A minibinder against a cyclic nucleotide-binding domain protein

The surface covered by the binder combined helices, loops and a short strand near the start of the target chain, with hydrophobic side chains lying among polar and charged ones. It belonged to a cyclic nucleotide-binding domain-containing protein from Adonisia turfae, of which the sequence used may be a single domain. All structures and effects on binding described here were predicted by computation, and none was measured.

Target sequence: METLNLFIHPADFVTVNAGDIIFEQDQVSETLYVLIEGEVVIQRDGENMVTLGPKTILGEMAILENRPHFASAIAKTICQLIPISQERFRFLVEQTPNFAFDMMAMMAERLHQMNIKAIEA

Starting minibinder, 76 residues: MRVKTDVEKGDDYVKVAIKIDDNPEKRVKVNLDPNKKYNTVKFKIGDYKVKVTVFNDGDVYKFIYEKGSKEPKLVR

This is the structural model for those sequences.
């Protein structure tokens, strides 16, 4: 997570308060977020789906698959986020491929946790 | 590697100062070109290769290649 460690400095964070909407279901966006601190609830059609903690990606589907956000992301606590536009995402991948590996590692961890939940169900 | 940087943003330029370890500080001025999305300058500080990219909104990315490395480090 070498590239992610560069975003630990507080001056790079966007702060949102508990209850703030980070992005809304069905919103078209070209920005993803990295959750550095705090907890975020993922909500679809008014129903809470999952609560995500630090070191996870939010909103990646919108920029990777060109689809509207599947769900809303709502701050459960005060959160520190790093916004990354699609343009900046492409630039960072081009300049430092390790950035792409860091992003993929976060997505792979989420997939792993979903698989665990499916087995336990 | 110990790195100190400073960024001064003007209306149509960005000045970046970078100091790495015990090498002399290097200062560069990057003019913002409204016809380009970003501009990149490249230079060396000691044995480190350095790239500084400035986007038209003033965002600055600083990359430092350690000797023998093909992968840069993004620094603050």
């Amino acid at each position: 997570m070498e590239t992610l460690n560069l975003f630990i400095h507080p001056a790079d964070f966007v702060t949102v308060n508990a209850g703030d909407i980070i992005f809304e279901q069905d919103q078209v966006s070209e920005t993803l977020y990295v959750l550095i601190e705090g907890e975020v609830v993922i909500q679809r059609d008014g129903e809470n789906m999952v609560t995500l903690g630090p070191k996870t990606i939010l909103g990646e589907m919108a920029i990777l698959e060109n689809r509207p956000h599947f769900a809303s992301a709502i701050a459960k606590t005060i959160c520190q986020l790093i916004p990354i536009s699609q343009e900046r995402f492409r630039f960072l991948v081009e300049q430092t491929p390790n950035f792409a590996f860091d992003m993929m590692a976060m997505m792979a961890e989420r997939l792993h946790q979903m698989n665990i939940k499916a087995i336990e169900a | 590697m110990r790195v100190k940087t400073d960024v001064e943003k003007g209306d149509d330029y960005v000045k970046v100062a970078i100091k790495i370890d015990d090498n002399p500080e290097k200062r560069v001025k990057v003019n913002l070109d409204p016809n380009k999305k970003y501009n990149t300058v490249k230079f060396k500080i000691g044995d480190y290769k350095v790239k500084v990219t400035v986007f038209n909104d003033g965002d600055v990315y600083k990359f430092i290649y350690e000797k023998g490395s093909k992968e840069p480090k993004l620094v603050r």

In the starting design, binder residues T53, F55, Y61 and F63, on strands 5 and 6, gathered around target F91. Binder D57 and D59 formed salt bridges with target R88, and binder K51 hydrogen-bonded to target Q95. A script chose substitutions in the binder, and each variant was compared with the template, the best design up to that point.

The first variant combined M1Q and E71D, both in loops. M1 had no lasting contact with the target, while E71 lay against target T96, P97 and N98, hydrogen-bonding to T96 and the N98 backbone. The variant scored above the starting design and became the template. Q1 also stayed clear of the target. D71 gave up T96, kept the other contacts and added a hydrogen bond to N98. The shorter acid may have suited this target loop, although its effect was not isolated.

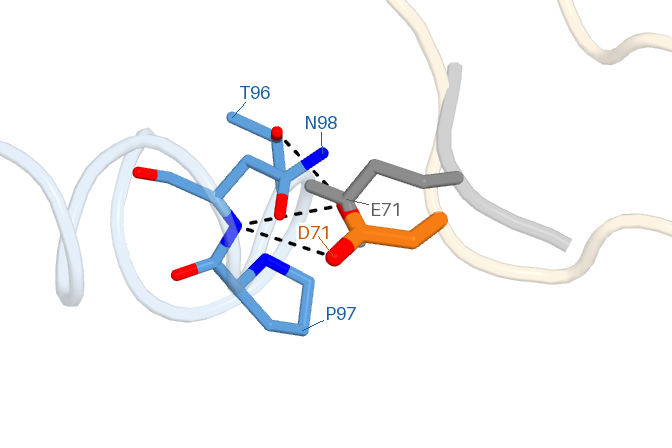
E71D beside target T96, P97 and N98, with the old side chain gray, the new one orange and target residues blue. The close-ups each come from a single predicted structure, whose polar contacts are dashed; the text follows the consensus of the predictions, so the two can differ.

D71T then altered that aspartate next to target N98, while R76H replaced the terminal arginine, which rested on target F7 and formed a salt bridge with D12. The pair was predicted to diminish binding. T71 only grazed N98, and H76 moved against target L6, I8 and H9, hydrogen-bonding to the L6 and I8 backbone. These gains apparently did not repay the loss of the salt bridge and the bonds to N98.

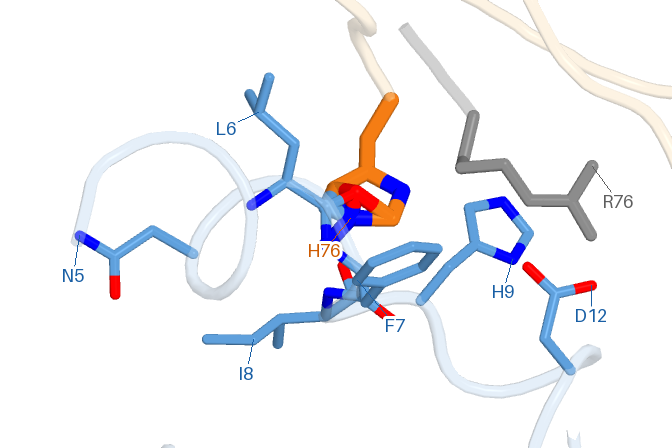
R76H with target residues N5 to H9 and D12.

F55Q changed a strand 5 ring that lay against target R88 and F91, and L74W a loop leucine that touched target F7. This variant scored far below the template and could not be placed reliably on the target. Glutamine would remove aromatic packing and tryptophan would demand more room, so either could have been responsible.

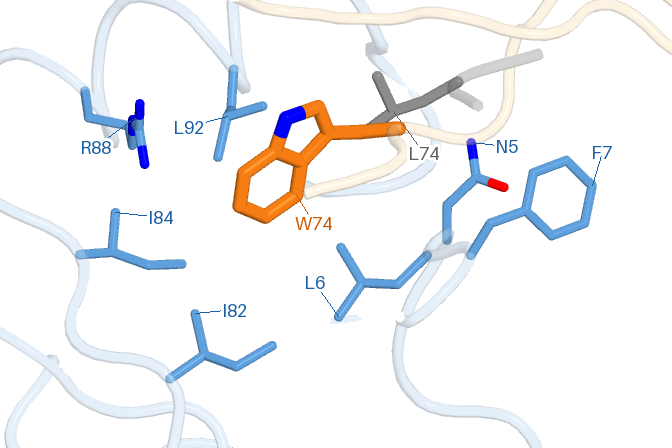
L74W with target residues including L6, F7, I84 and L92.

D71N removed the charge from the residue bonded to target N98, and L74Y put an aromatic ring in place of the leucine on target F7. Together they were expected to hurt. N71 still touched N98 but hydrogen-bonded only to its backbone. Y74 left F7 and merely brushed target L6 and I8. Binder V75 gained contact with target L6, seemingly too little to make up the difference.

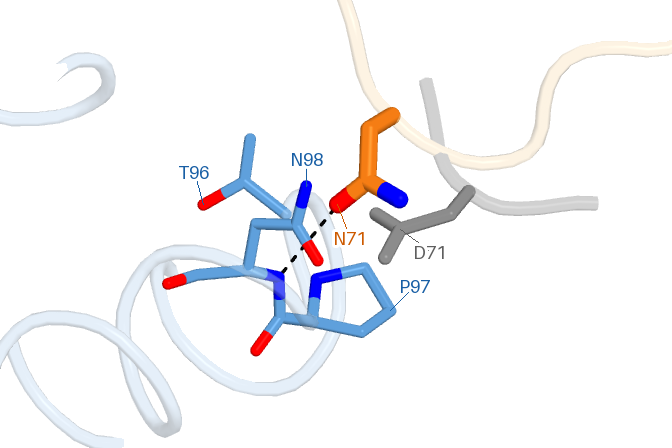
D71N beside target T96, P97 and N98.

Two loop lysines were replaced in K37Y and K73G. The former had only skimmed target E87, and the latter had leaned on target L6. Predicted binding was greatly diminished, and no dependable arrangement of the complex emerged. Such modest contacts did not explain so large a loss, though glycine may have loosened its loop.

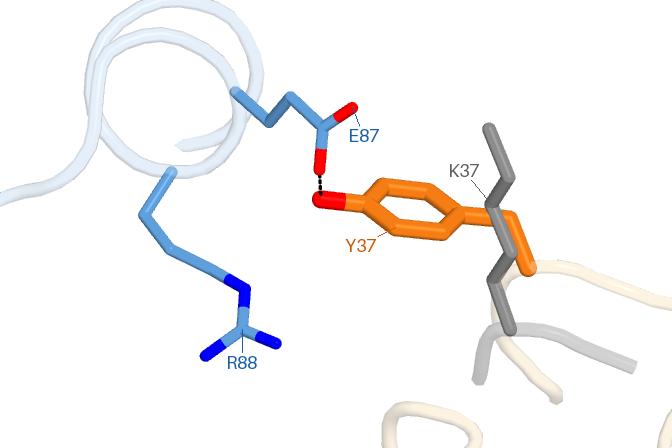
K37Y with target E87 and R88.

The next variant carried Y38K, D57E and L74R. Y38, on strand 4, had touched target F91, D57 had paired with target R88, and L74 had covered target F7. It scored far below the template, with its position on the target uncertain. Exchanging two packing side chains for positive charges may have been costly in this binding arrangement, but the three effects could not be separated.

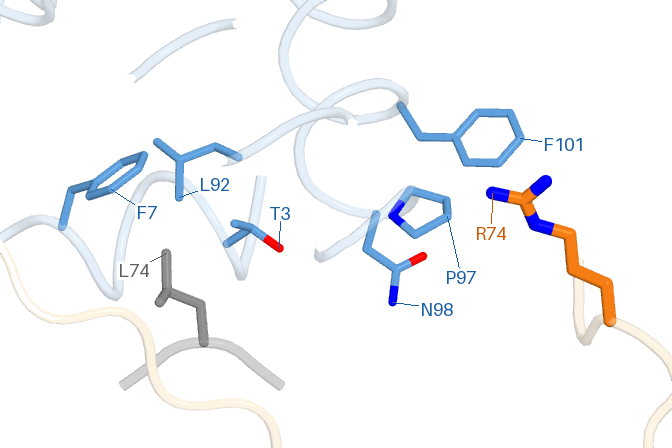
L74R with target residues including T3, F7 and N98, the variant being laid onto the template's pose.

F55H and D59K both affected neighbours of target R88: F55 lay against it and target F91, and D59, on strand 6, formed a salt bridge with it. The substitutions were expected to hurt badly, and the model gave no trustworthy interface. A lysine facing arginine would turn attraction into repulsion, while histidine would offer less hydrophobic surface than phenylalanine.

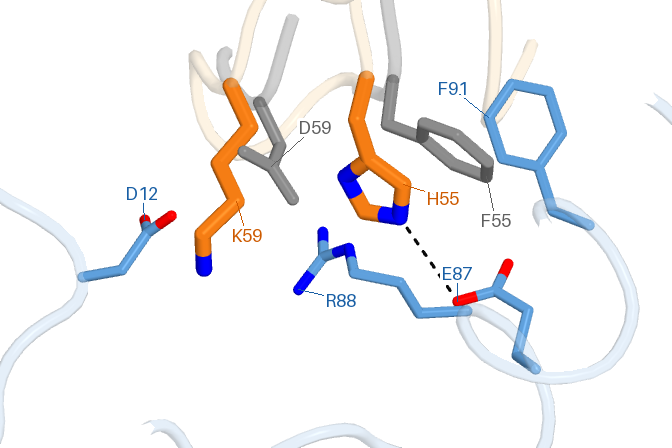
F55H and D59K with target D12, E87, R88 and F91.

D57Y replaced the other acid paired with target R88, and D71E restored the original glutamate beside target P97 and N98. The result scored far below the template and had no well-defined binding position. Since glutamate at 71 had made good contacts in the starting design, the lost charge at 57 seemed the likelier cause, though it was not tested alone.

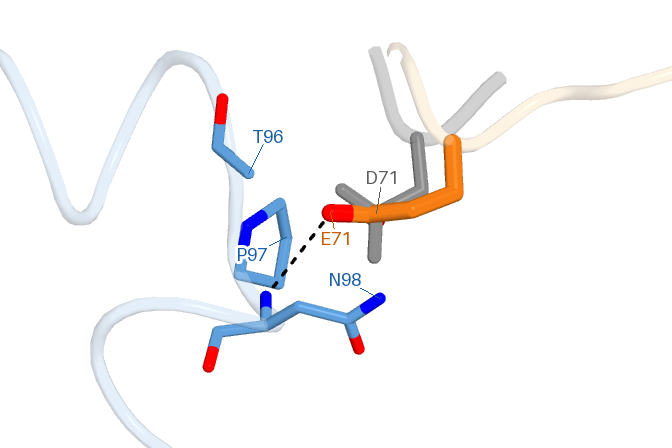
D71E with target T96, P97 and N98.

D57E lengthened the same partner of target R88, and K62G removed a strand 6 side chain that had no persistent target contact. This combination was predicted to boost binding and became the template. E57 kept the salt bridge, the binder shifted, and the backbone of G62 hydrogen-bonded to that of target F7. On binder strand 1, T5 now touched F7 and hydrogen-bonded to target H9, and V7 also met H9. The bridge from binder R76 to target D12 was lost. Removing the lysine may have let the two strands approach and pair, although a contribution from E57 could not be excluded.

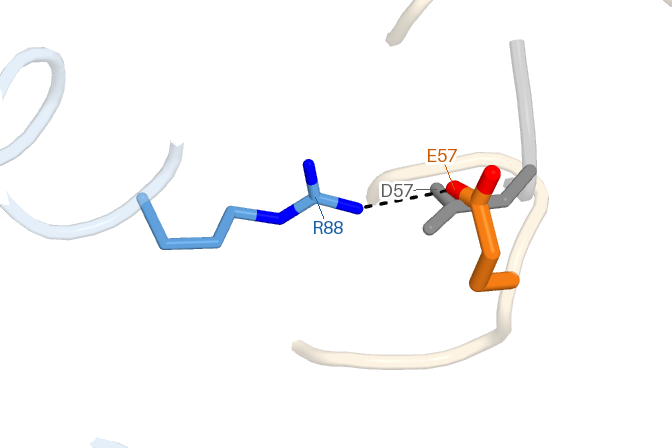
D57E beside target R88.

In the shifted complex, binder Q1 touched target L4, and binder K9, on strand 1, hydrogen-bonded to the backbone of target P10 and A11. The variant carrying Q1Y and K9V scored below the template. Y1 lay against target N5 and bonded to it, but V9 made no lasting contact. Binder T5 also lost its bond to target H9, and binder V16 its contact with target F7. Valine lacks the reach and the side-chain donor of lysine, so this edge of the interface probably loosened.

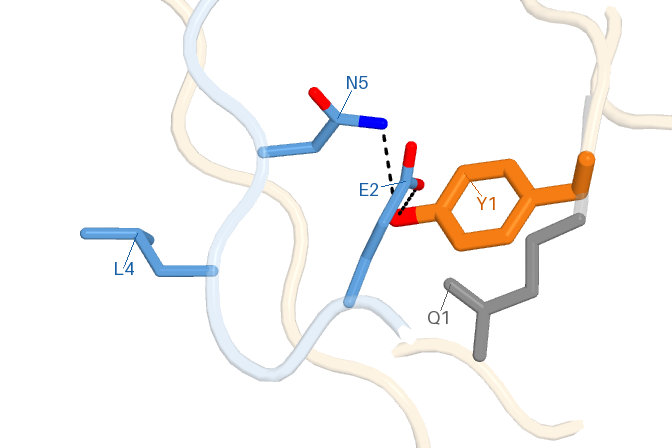
Q1Y with target E2, L4 and N5.

D6T changed a strand 1 residue in glancing contact with target H9, and T53W enlarged a strand 5 residue resting on target F91. They were predicted to diminish binding. T6 remained peripheral, while W53 reached target F91 and Q95. Binder Y61 and F63 lost F91, however, and binder K51 lost its bond to Q95. Despite new contacts from binder F63 to target L4 and binder S69 to target E2, the bulky indole appeared to displace more useful interactions than it supplied.

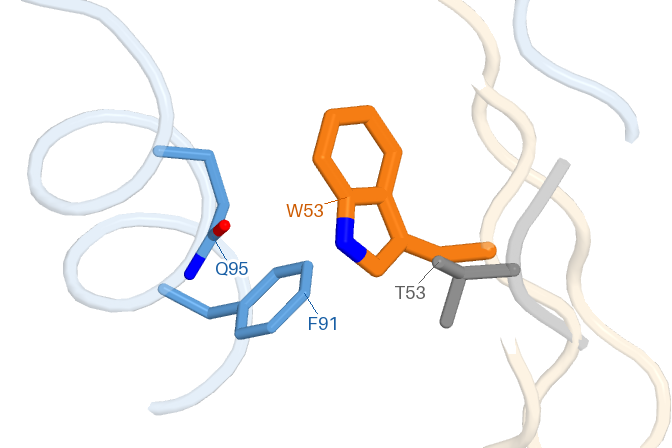
T53W beside target F91 and Q95.

Y38K and L74R were then tried with the loop substitution N56K. Y38 still touched target F91, N56 had no regular partner, and L74 now lay against target T3 and D102. The variant scored above the template and replaced it. K38 only brushed F91 and K56 stayed free, but R74 formed a salt bridge with D102, the most plausible source of the gain. Y38K and L74R had fared very poorly in an earlier combination. The difference may have been the intervening shift, which moved position 74 from a hydrophobic neighbour to an acidic one, although N56K was also new.

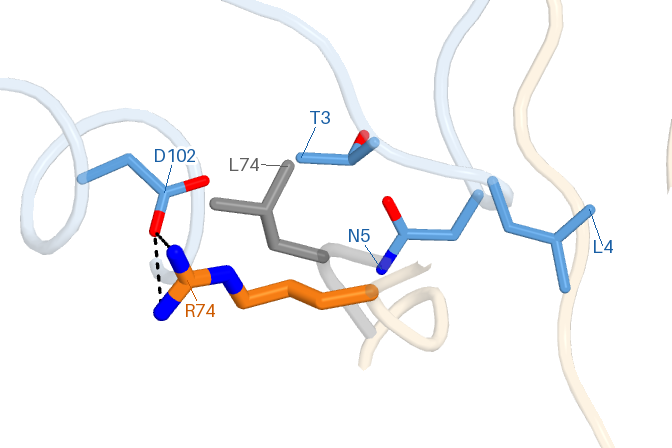
L74R with target T3, L4, N5 and D102.

V60T and F63E both fell on strand 6. The V60 backbone had paired with that of target H9, and F63 had nestled among target L6, F91, L92, Q95 and T96. The pair was predicted to diminish binding sharply, and the complex was no longer modelled with confidence. Burying a carboxylate in a largely hydrophobic pocket carries a heavy desolvation cost, making F63E the stronger suspect.

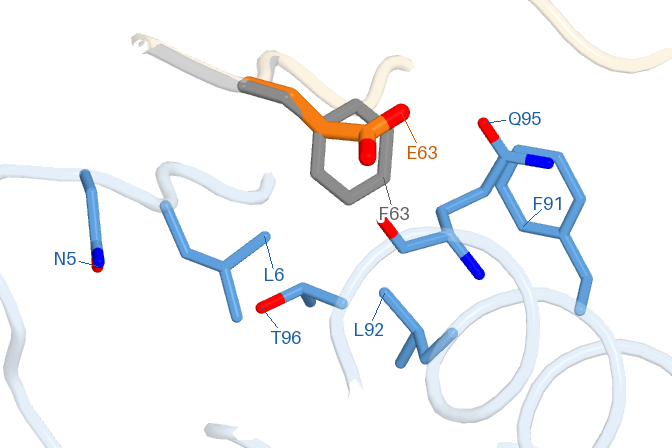
F63E with target residues including L6, F91, L92 and Q95, the variant being laid onto the template's pose.

E57S and D71N neutralized two loop acids, of which E57 was paired with target R88 and D71 no longer held any steady contact. The variant scored below the template. S57 hydrogen-bonded to R88, N71 grazed target P97, and binder D59 exchanged contact with target P10 for a bond to the target A11 backbone. A neutral hydroxyl probably replaced only part of the attraction supplied by the salt bridge.

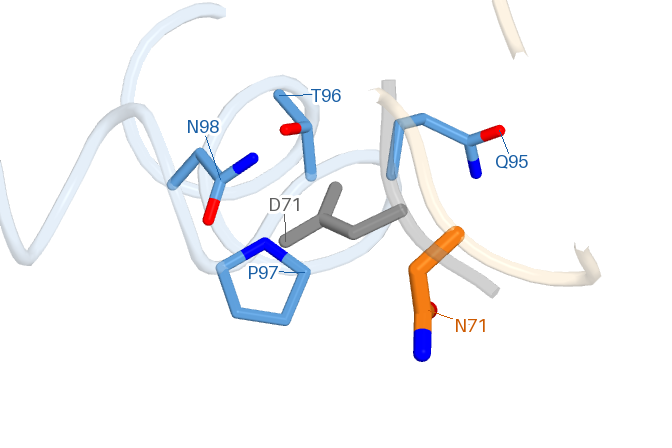
D71N with target Q95, T96, P97 and N98.

I64Y altered a strand 6 residue that lay against target N5 and F7 and paired with the N5 backbone. It came with V75H, at a loop position lightly touching target E2, T3 and L4. These changes were expected to hurt greatly, and they left the binder's placement unresolved. Tyrosine may have been too large for the space beside the paired strands, though the histidine could have contributed.

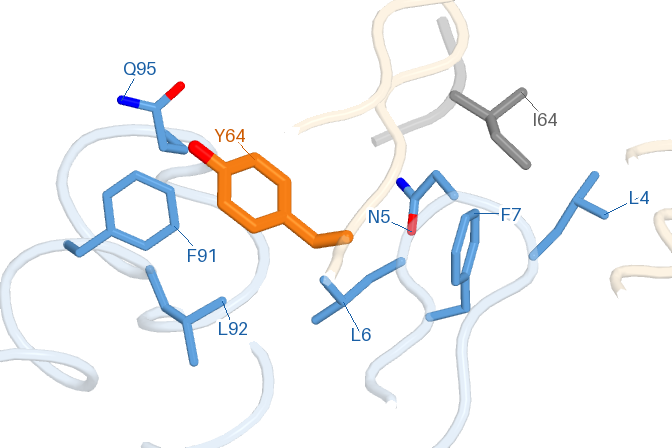
I64Y with target residues including L4 to F7, the variant being laid onto the template's pose.

E57Y and D71M again replaced the glutamate bridging to target R88 and the aspartate that had no steady partner. This variant scored far below the template and yielded no reliable contacts. Both variants with tyrosine at 57 thus suffered larger setbacks than the one with serine, suggesting that bulk added to the cost of losing the charge, although each carried another substitution.

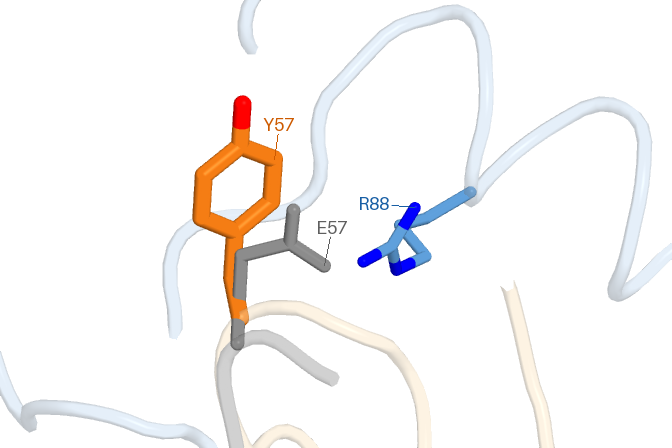
E57Y beside target R88, the variant being laid onto the template's pose.

D6S, F55M and F63L were introduced together. D6 had only skimmed target H9, whereas F55 had covered target R88 and F91, and F63 had filled the pocket around target L6, F91 and L92. Predicted binding was severely diminished, with no convincing bound structure. Methionine and leucine are both hydrophobic, so the size and flat shape of one or both rings probably mattered as well.

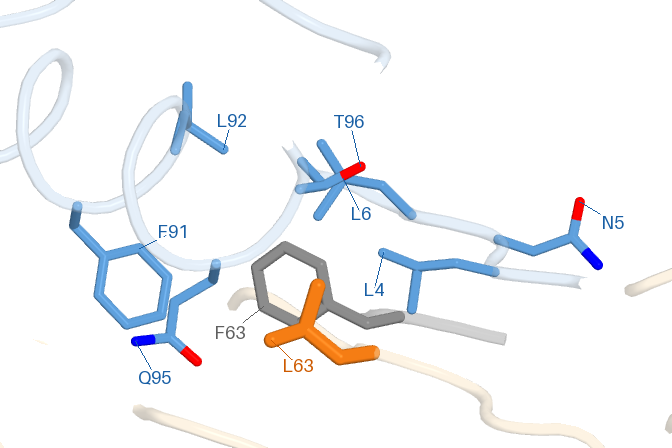
F63L with target residues including L6, F91, L92, Q95 and T96.

T5I and V16L enlarged residues on strands 1 and 2 that both touched target F7, with T5 also hydrogen-bonded to target H9. The pair was expected to hurt. I5 stayed on F7 but lacked a hydroxyl for H9, and L16 lost steady contact with the target. The added hydrophobic bulk apparently could not replace a polar bond and a close fit.

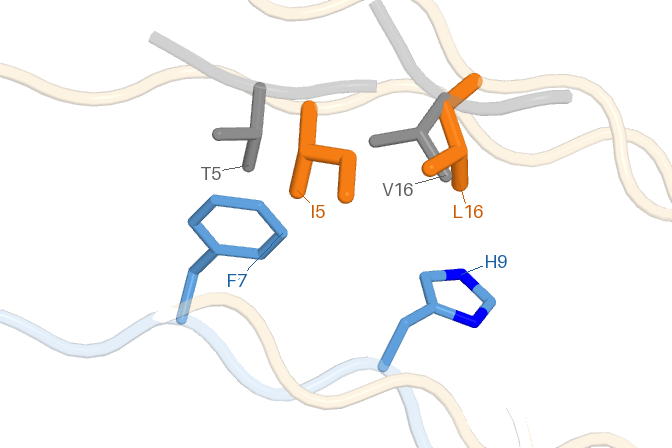
T5I and V16L with target F7 and H9.

The best design overall carried M1Q, Y38K, N56K, D57E, K62G, E71D and L74R. It scored far above the starting design, and its interface was predicted with confidence.

Final sequence: QRVKTDVEKGDDYVKVAIKIDDNPEKRVKVNLDPNKKKNTVKFKIGDYKVKVTVFKEGDVYGFIYEKGSKDPKRVR

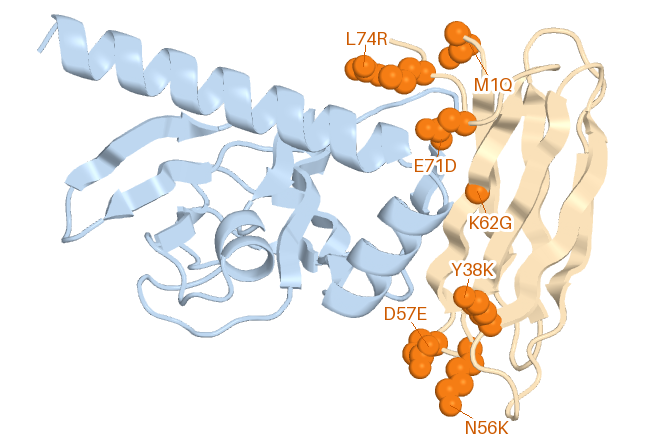
The whole final complex, with the target pale blue, the binder pale orange and side chains that differ from the start as orange spheres.

The predictions favored a binder that paired with the target's strand while enclosing target F91. Binder V60, G62 and I64 made backbone hydrogen bonds to target H9, F7 and N5, respectively, a pairing seen after glycine entered position 62. Binder F55, Y61 and F63 supplied aromatic packing around F91, while a small threonine at 53 left room for them and for the bond from binder K51 to target Q95. Binder T5, V7, V16 and I18 covered target F7 and H9 with compact side chains, supported by the hydroxyl at 5 and a lysine at 9 that reached the target backbone.

At the rim, the favored charges were acids at binder positions 57 and 59, facing target R88, and arginine at 74 once it lay beside target D102. The predictions disfavored variants that removed those acids, replaced the rings at 55 or 63, placed large aromatics at 53, 57 or 64, or traded the polar groups at 5 and 9 for hydrocarbon. Because substitutions always came in groups, each of these preferences remained an inference, tied to the way the binder sat on the target.